# Mutations in a minibinder against a germin-like protein

The target was a germin-like protein from Phaseoleae.

Target sequence: MPIPHYLHTKSIHPSSKMKMIHVLFLFALVSFTSHASVNDFCVADLKGPDSPSGYQCKPPNTVTVDDFVFSGFVAGNTTNTFNAALTSAFVTDFPGVNGLGVSVARLDIAKGGSIPMHTHPAATELLIMVEGQITAGFMTPTALYTKTLKPGDIMVFPQGQLHFQVNSGNGKATAFLAFSSANPGAQLLDLLLFGNTLPSDLVAQTTFLDVAQVKKVKARFGGRG

Starting binder sequence: MTKREYRIDDLEKRIAKTQAKIDALEAKQAAGTITDTEHFKLSQNRNRLDQLQARLAEVKAQG

Structure prediction before any mutation:
């Protein structure tokens, strides 16, 4: 059998060998992920320190139906500086959702209250409007998306987008929140900019705010530098 | 450890962690150094403590 003919028919072109390797790698990734998902659940073991990256499973013989039920999804006390309360059912409050890609919260905002500008680094958020009126929005580098929501409206805040909620009605407002993570996290803009020891010069330089104003706002939020 | 005992121990530890956060924030409030955001966090942790205590009482009543 001629070596040149054999090489052309049996020796796959180098780019074809690379494509086959990529296909086998993709099949291995799918098989690996399917194998890794054979567990029905992983109820969080919360006896250790808090963890933003997820929790180890508690022993299977300690699991009960109550690990999968959150009770007390009711209004919290809104007497505070935001005039708002978040009753959260994230993994630290609801260990049964650990690793399941979902969690919920209840948002209650008194008249004149708000949730300041923030992001959820780990989750997309759905807001389900239940009672009253909330003006909410998010922004991208190129656009602002705001709406005044009435009961029965649903708004989505894509993962990582800066967003807010304001009670724009005459009475209390209630919404239910759903998140695409068991632990969505939250980063409040005011705390990130002004509530830490990042030097005021660097805050001013990276936000183009006047350094004198940065120092004044830091005093309000307990920041230094 | 039984399922009930594990659940009681777990709830007691979560209550202790929440109370420690409250104590630290209350110290700032008493010192006059609490910020607006810390005052909101104090409110949130008090709400969480109430829920955890209610859950613990419910579990104990079942035994």
């Amino acid at each position: 059998m001629p070596i040149p003919h054999y090489l052309h028919t049996k020796s796959i072109h180098p780019s074809s060998k690379m494509k086959m390797i990529h296909v086998l790698f993709l099949f291995a990734l799918v098989s690996f992920t399917s194998h890794a998902s054979v567990n029905d659940f992983c109820v969080a073991d919360l006896k250790g320190p808090d963890s933003p990256s997820g929790y180890q499973c508690k022993p299977p013989n300690t699991v009960t139906v109550d690990d999968f039920v959150f009770s007390g999804f009711v209004a919290g006390n809104t007497t505070n500086t935001f005039n708002a309360a978040l009753t959260s059912a994230f993994v630290t409050d609801f260990p049964g959702v650990n690793g399941l890609g979902v969690s919920v919260a209840r948002l209650d905002i008194a008249k004149g209250g708000s949730i300041p500008m923030h992001t959820h680094p780990a989750a997309t958020e759905l807001l389900i409007m239940v009672e009253g009126q909330i003006t909410a929005g998010f922004m991208t580098p190129t656009a602002l998306y705001t709406k005044t929501l009435k009961p029965g409206d649903i708004m989505v805040f894509p993962q990582g987008q800066l967003h807010f909620q304001v009670n724009s009605g005459n009475g209390k407002a209630t919404a239910f929140l759903a998140f695409s993570s068991a632990n969505p996290g939250a980063q409040l803009l005011d705390l990130l900019l002004f509530g830490n020891t990042l030097p005021s010069d660097l805050v001013a330089q990276t936000t183009f705010l006047d350094v004198a104003q940065v120092k004044k706002v830091k005093a309000r939020f307990g920041g230094r530098g | 450890m039984t399922k009930r005992e594990y659940r009681i121990d777990d709830l007691e530890k979560r209550i202790a962690k929440t109370q420690a956060k409250i104590d630290a924030l209350e110290a700032k409030q008493a010192a006059g150094t609490i910020t607006d955001t810390e005052h909101f966090k104090l409110s949130q942790n008090r709400n969480r403590l109430d829920q955890l205590q209610a859950r613990l009482a419910e579990v104990k009543a079942q035994g």

Every structure and binding outcome here was predicted from a modelled interface, and none was measured.

## K to E at position 13 and T to E at position 35

Binding with these two glutamates was predicted to worsen. In the starting design, K13 lay against the target's K47, and the loop residue T35 against its F221. The candidate could not be placed reliably on the target, leaving the cause unclear, and neither mutation was kept.

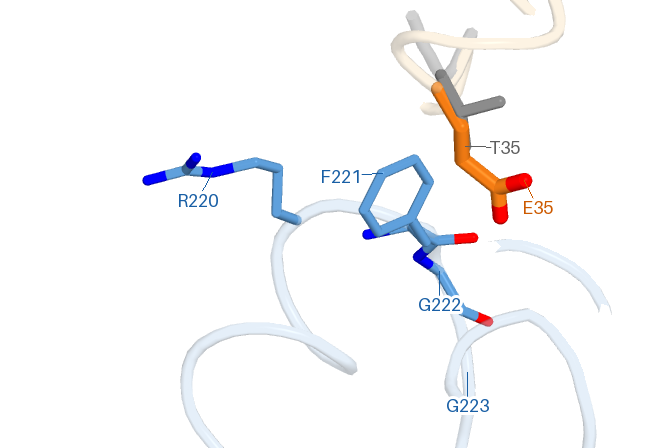
T to E at position 35 near target R220, F221 and G222, with the old side chain gray, the new one orange and target residues blue. Here and below, any dashes link polar atoms that lie close in one sampled model; some don't hold up in repeat predictions, and the text doesn't count them.

## D to Y at position 36 and F to I at position 40

For this pair, computed binding weakened relative to the running best, still the starting design. In the binder's second helix, D36 had formed a salt bridge with target R220, while F40 rested against target N80, F82 and A84. No dependable binding arrangement emerged, and both mutations were dropped.

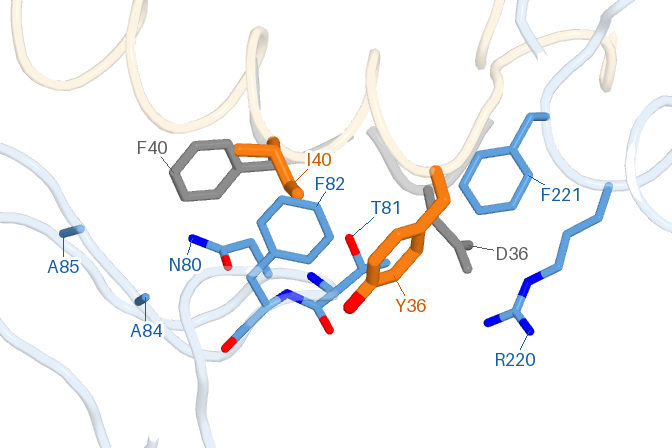
D to Y at position 36 and F to I at position 40, overlaid on the earlier pose near target T81, F82 and R220.

## K to F at position 13

The phenylalanine variant was predicted to bind the target better. From the first helix, K13 had touched only target K47, whereas F13 also reached L46. The ring probably suited that leucine and removed a positive charge from beside a lysine. Although binder R14 and K17 lost hydrogen bonds, this candidate became the running best.

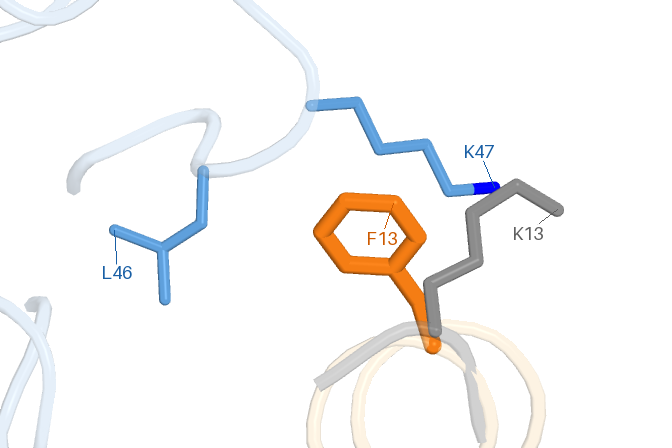
K to F at position 13, beside target L46 and K47.

## Q to L at position 44

Binding with leucine here was expected to worsen. Q44 had hydrogen-bonded to the backbone of L86 in a target strand. Leucine touched L86, but its side chain could not form that bond, which likely explained the loss. Glutamine stayed.

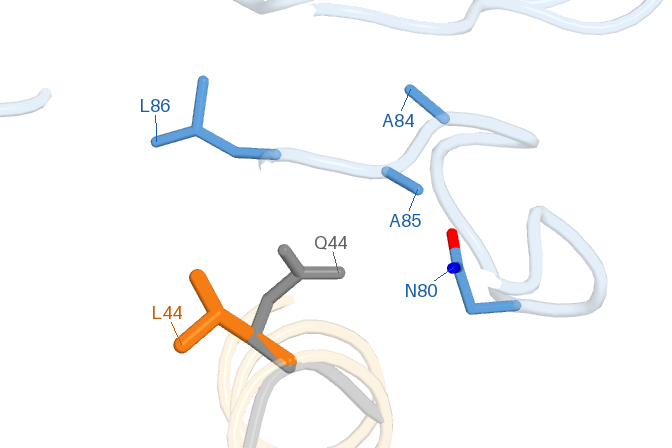
Q to L at position 44, beside target A85 and L86.

## T to V at position 37

With this mutation, predicted binding improved relative to the running best. T37 had touched target L191, and V37 added the target's F82, L188 and F221. Valine has nearly the shape of threonine, with a methyl replacing the hydroxyl, so it plausibly matched this hydrophobic patch without needing more room. V37 was carried forward alongside F13.

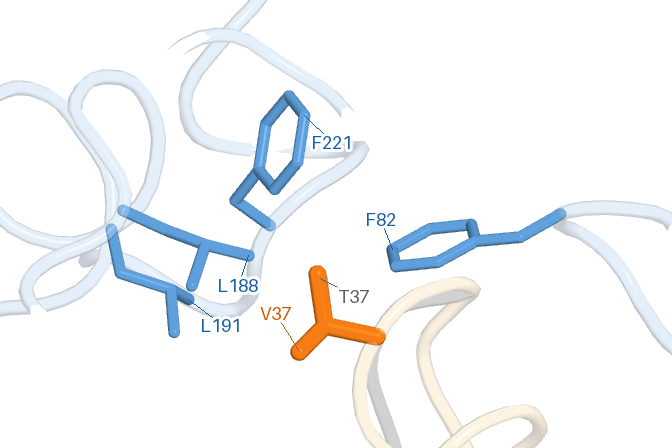
T to V at position 37, among target F82, L188, L191 and F221.

## F to Q at position 40

The glutamine variant was predicted to bind the target far worse. F40 had rested on the target surface around F82, and without it the binder found no convincing placement. A flexible, polar amide was probably a poor substitute for a broad aromatic face, and F40 was retained.

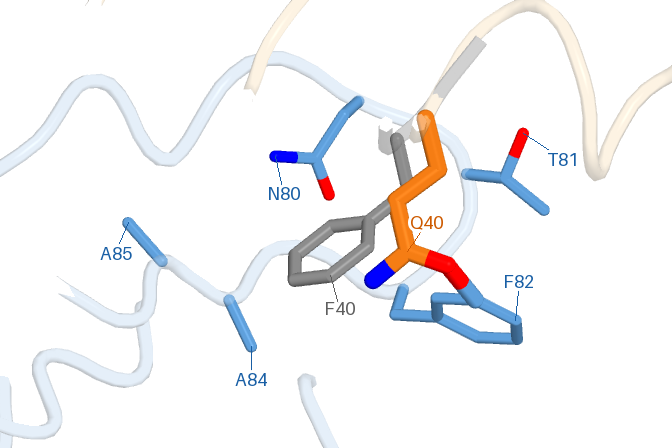
F to Q at position 40, near target N80, F82 and A84.

## F to Y at position 13

Binding with tyrosine was predicted to hold about level. Y13 kept the contact with target K47 but lost L46, while binder R7 moved its salt bridge from target D66 to D67. Either ring seemed acceptable, so touching L46 was probably not the whole reason for phenylalanine's earlier advantage. The running best kept F13.

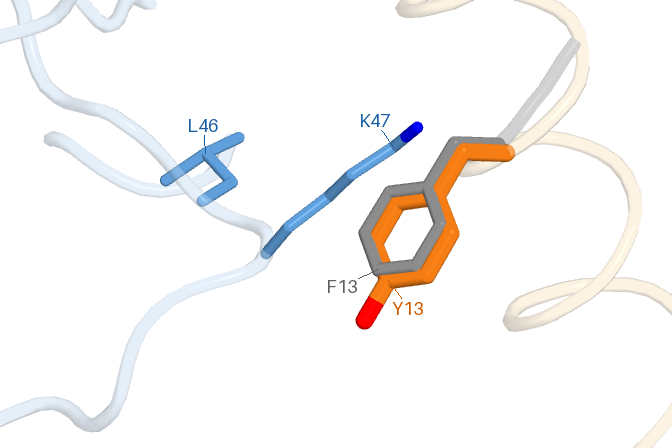
F to Y at position 13, beside target L46 and K47.

## T to I at position 35

For this loop mutation, computed binding weakened relative to the running best. Both side chains touched target F221, but with isoleucine, binder V37 lost that partner and the backbone of binder D36 lost its hydrogen bond to target T81. The extra bulk may have unsettled its neighbours, so T35 stayed.

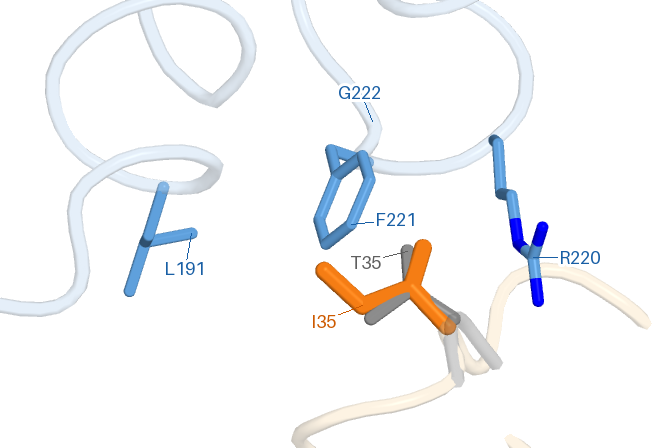
T to I at position 35, near target R220 and F221.

## R to I at position 7

This variant was expected to bind the target worse. R7 had formed a salt bridge with target D66. Isoleucine lay against target T64 and D66 but offered no opposite charge, and binder Y6 lost touch with target K58 and P59. The charge pairing appeared useful, and R7 remained.

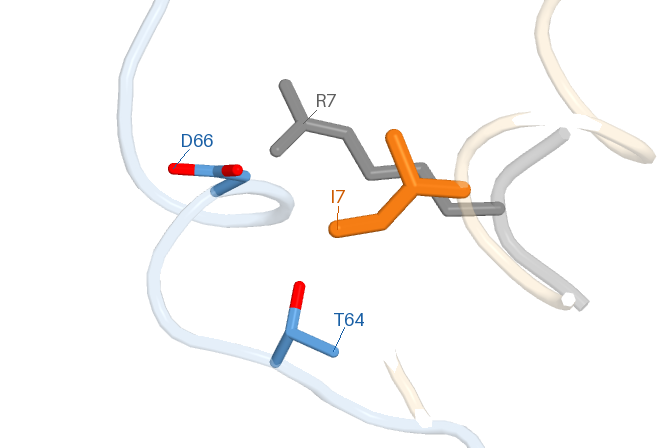
R to I at position 7, beside target T64 and D66.

## D to F at position 9 and K to R at position 41

Binding with these mutations was predicted to worsen. F9 replaced a salt bridge to target K47 with simple contact, while either residue at position 41 only grazed target L191. Binder Q44 also lost its bond to target L86. The missing polar interactions were a plausible cause, though neither mutation was tested alone. Both were discarded.

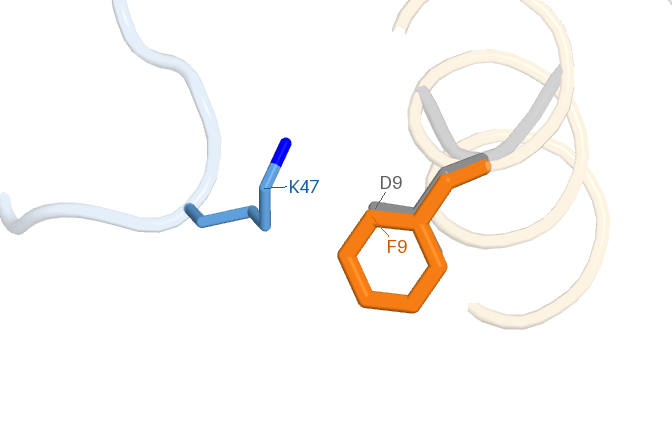
D to F at position 9, beside target K47.

## D to F at position 36

Here, modelled binding was essentially unchanged relative to the running best. F36 gave up the salt bridge to target R220 but spread over T81, F82, R220 and F221, and its backbone bonded to that of R220. Meanwhile, binder F40 lost target A84. Gains and losses may have cancelled, and D36 stayed.

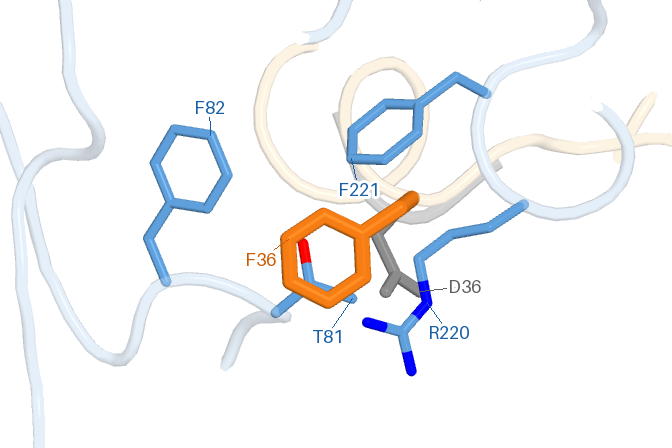
D to F at position 36, among target T81, F82, R220 and F221.

## D to I at position 36 and Q to M at position 51

This double variant was predicted to bind the target better. I36 kept the backbone hydrogen bond to target T81 and exchanged the salt bridge for close contact with R220 and F221. At position 51, a hydrogen bond to the backbone of target G72 gave way to methionine lying against target F70.

Both mutations put a nonpolar side chain beside an aromatic ring, so either could have supplied the gain. They entered the running best together.

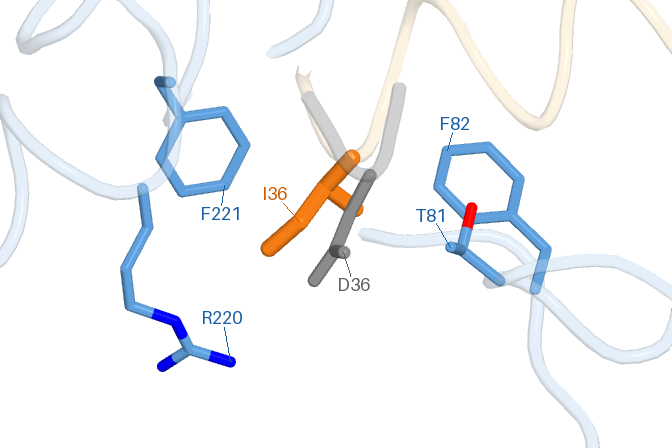
D to I at position 36, near target T81, R220 and F221.

## N to Y at position 47 and R to P at position 48

Binding with this pair was expected to worsen. Binder N47 had bonded to the backbone of target N77, whereas tyrosine reached toward G72 and V74. Proline lost the links from binder R48 to target S88 and D93 and made no lasting contact. Lacking a backbone amide hydrogen, it may also have strained the helix. The effects could not be separated, and neither mutation was kept.

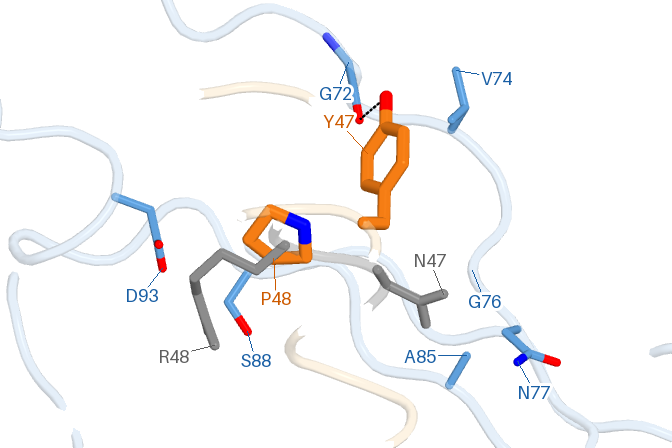
N to Y at position 47 and R to P at position 48, near target G72, N77, S88 and D93.

## R to E at position 48

With this charge reversal, predicted binding weakened greatly relative to the running best. R48 had made a hydrogen bond to target S88 and a salt bridge to D93. The candidate had no trustworthy bound structure, but repulsion between glutamate and that aspartate was a likely cause. Arginine stayed.

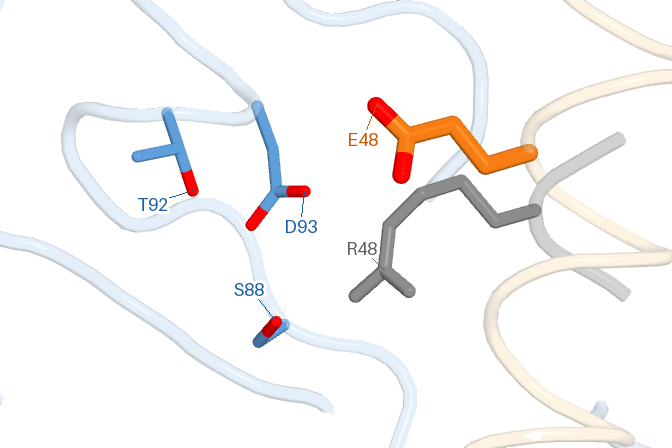
R to E at position 48, near target S88, T92 and D93.

## I to E at position 36 and V to T at position 37

This variant was predicted to bind the target worse. E36 restored a salt bridge to target R220 but lost F221, while T37 kept only target L191, losing L188 and F221. Threonine had already fared worse than valine here, so glutamate's share was uncertain. The salt bridge apparently did not offset the reduced hydrophobic contact, and both mutations were dropped.

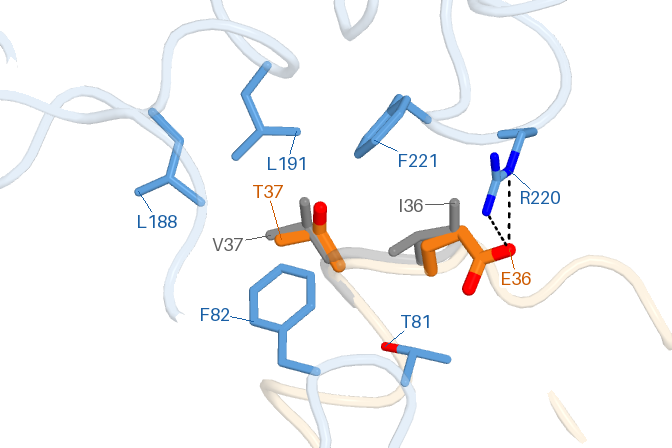
I to E at position 36 and V to T at position 37, near target L188, L191, R220 and F221.

## R to K at position 14

Binding with lysine was computed to worsen. R14 had leaned on target L46 and hydrogen-bonded to the backbone of D93, whereas K14 merely brushed target T92 and D93. Binder R48 also lost its bond to target S88. Since the charge was unchanged, arginine's reach and bonding geometry probably mattered, and it was retained.

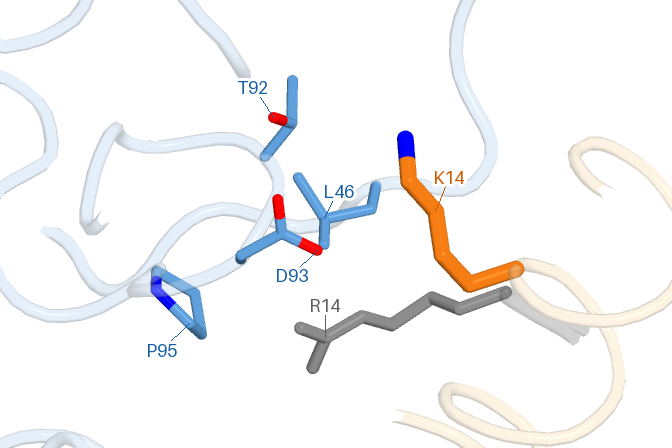
R to K at position 14, near target L46, T92 and D93.

## F to I at position 13 and F to L at position 40

For these mutations, predicted binding fell far below that of the running best. I13 kept target K47 but lost L46, and L40 kept target F82 but lost N80. Binder I36 also lost its backbone bond to target T81. Hydrophobic character alone seemed unable to replace the flat rings, although each mutation's share was unknown. Neither was kept.

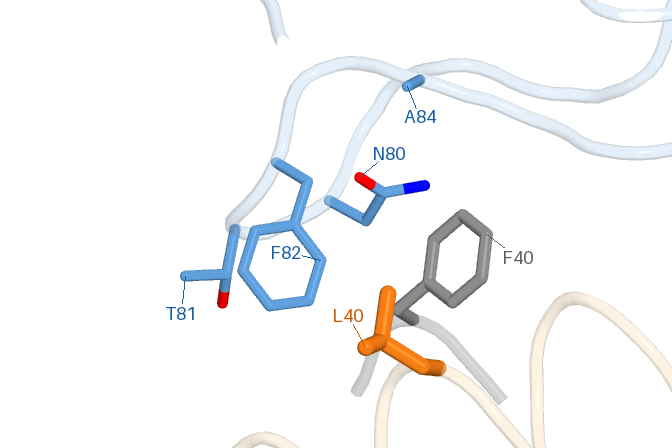
F to L at position 40, near target N80, F82 and A84.

## The overall best design

The best design carried K to F at position 13, D to I at position 36, T to V at position 37 and Q to M at position 51. It was predicted to bind far better than the start, with a confidently modelled interface.

Final binder sequence: MTKREYRIDDLEFRIAKTQAKIDALEAKQAAGTITIVEHFKLSQNRNRLDMLQARLAEVKAQG

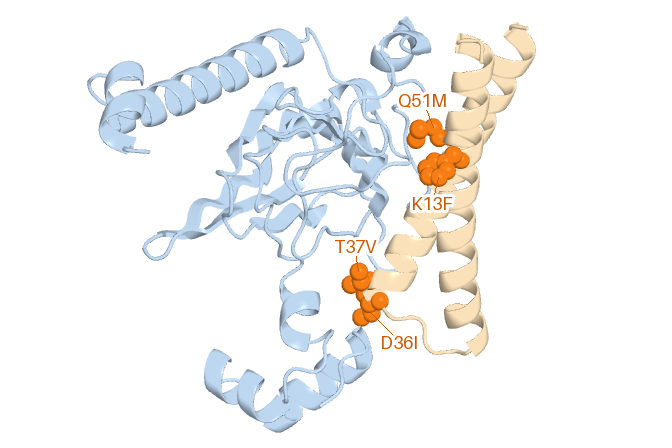
The final complex, with the target pale blue, the binder pale orange and side chains that differ from the start as orange spheres.

## What this target wanted from a binder

Along the binder's second helix, the predictions favored valine at position 37 against target L188, L191 and F221, and phenylalanine at position 40 against target N80 and F82. Isoleucine at position 36 and methionine at position 51 were favored as a pair. Polar partners mattered too: glutamine at position 44 for the target's L86 backbone, and arginine at position 48 for its S88 and D93.

On the first helix, the predictions favored an aromatic ring at position 13 beside target K47, and arginines at positions 7 and 14 for target D66 and the D93 backbone. Support for binder D9 and N47 was less direct, since each changed only in a pair.

The clearest things to avoid were a negative charge at position 48, glutamine at position 40, and removing the rings at positions 13 and 40 together. Nonpolar replacements at positions 7, 35 and 44 also lowered predicted binding, so added hydrophobicity was favored only where it suited the facing surface and the neighbouring side chains.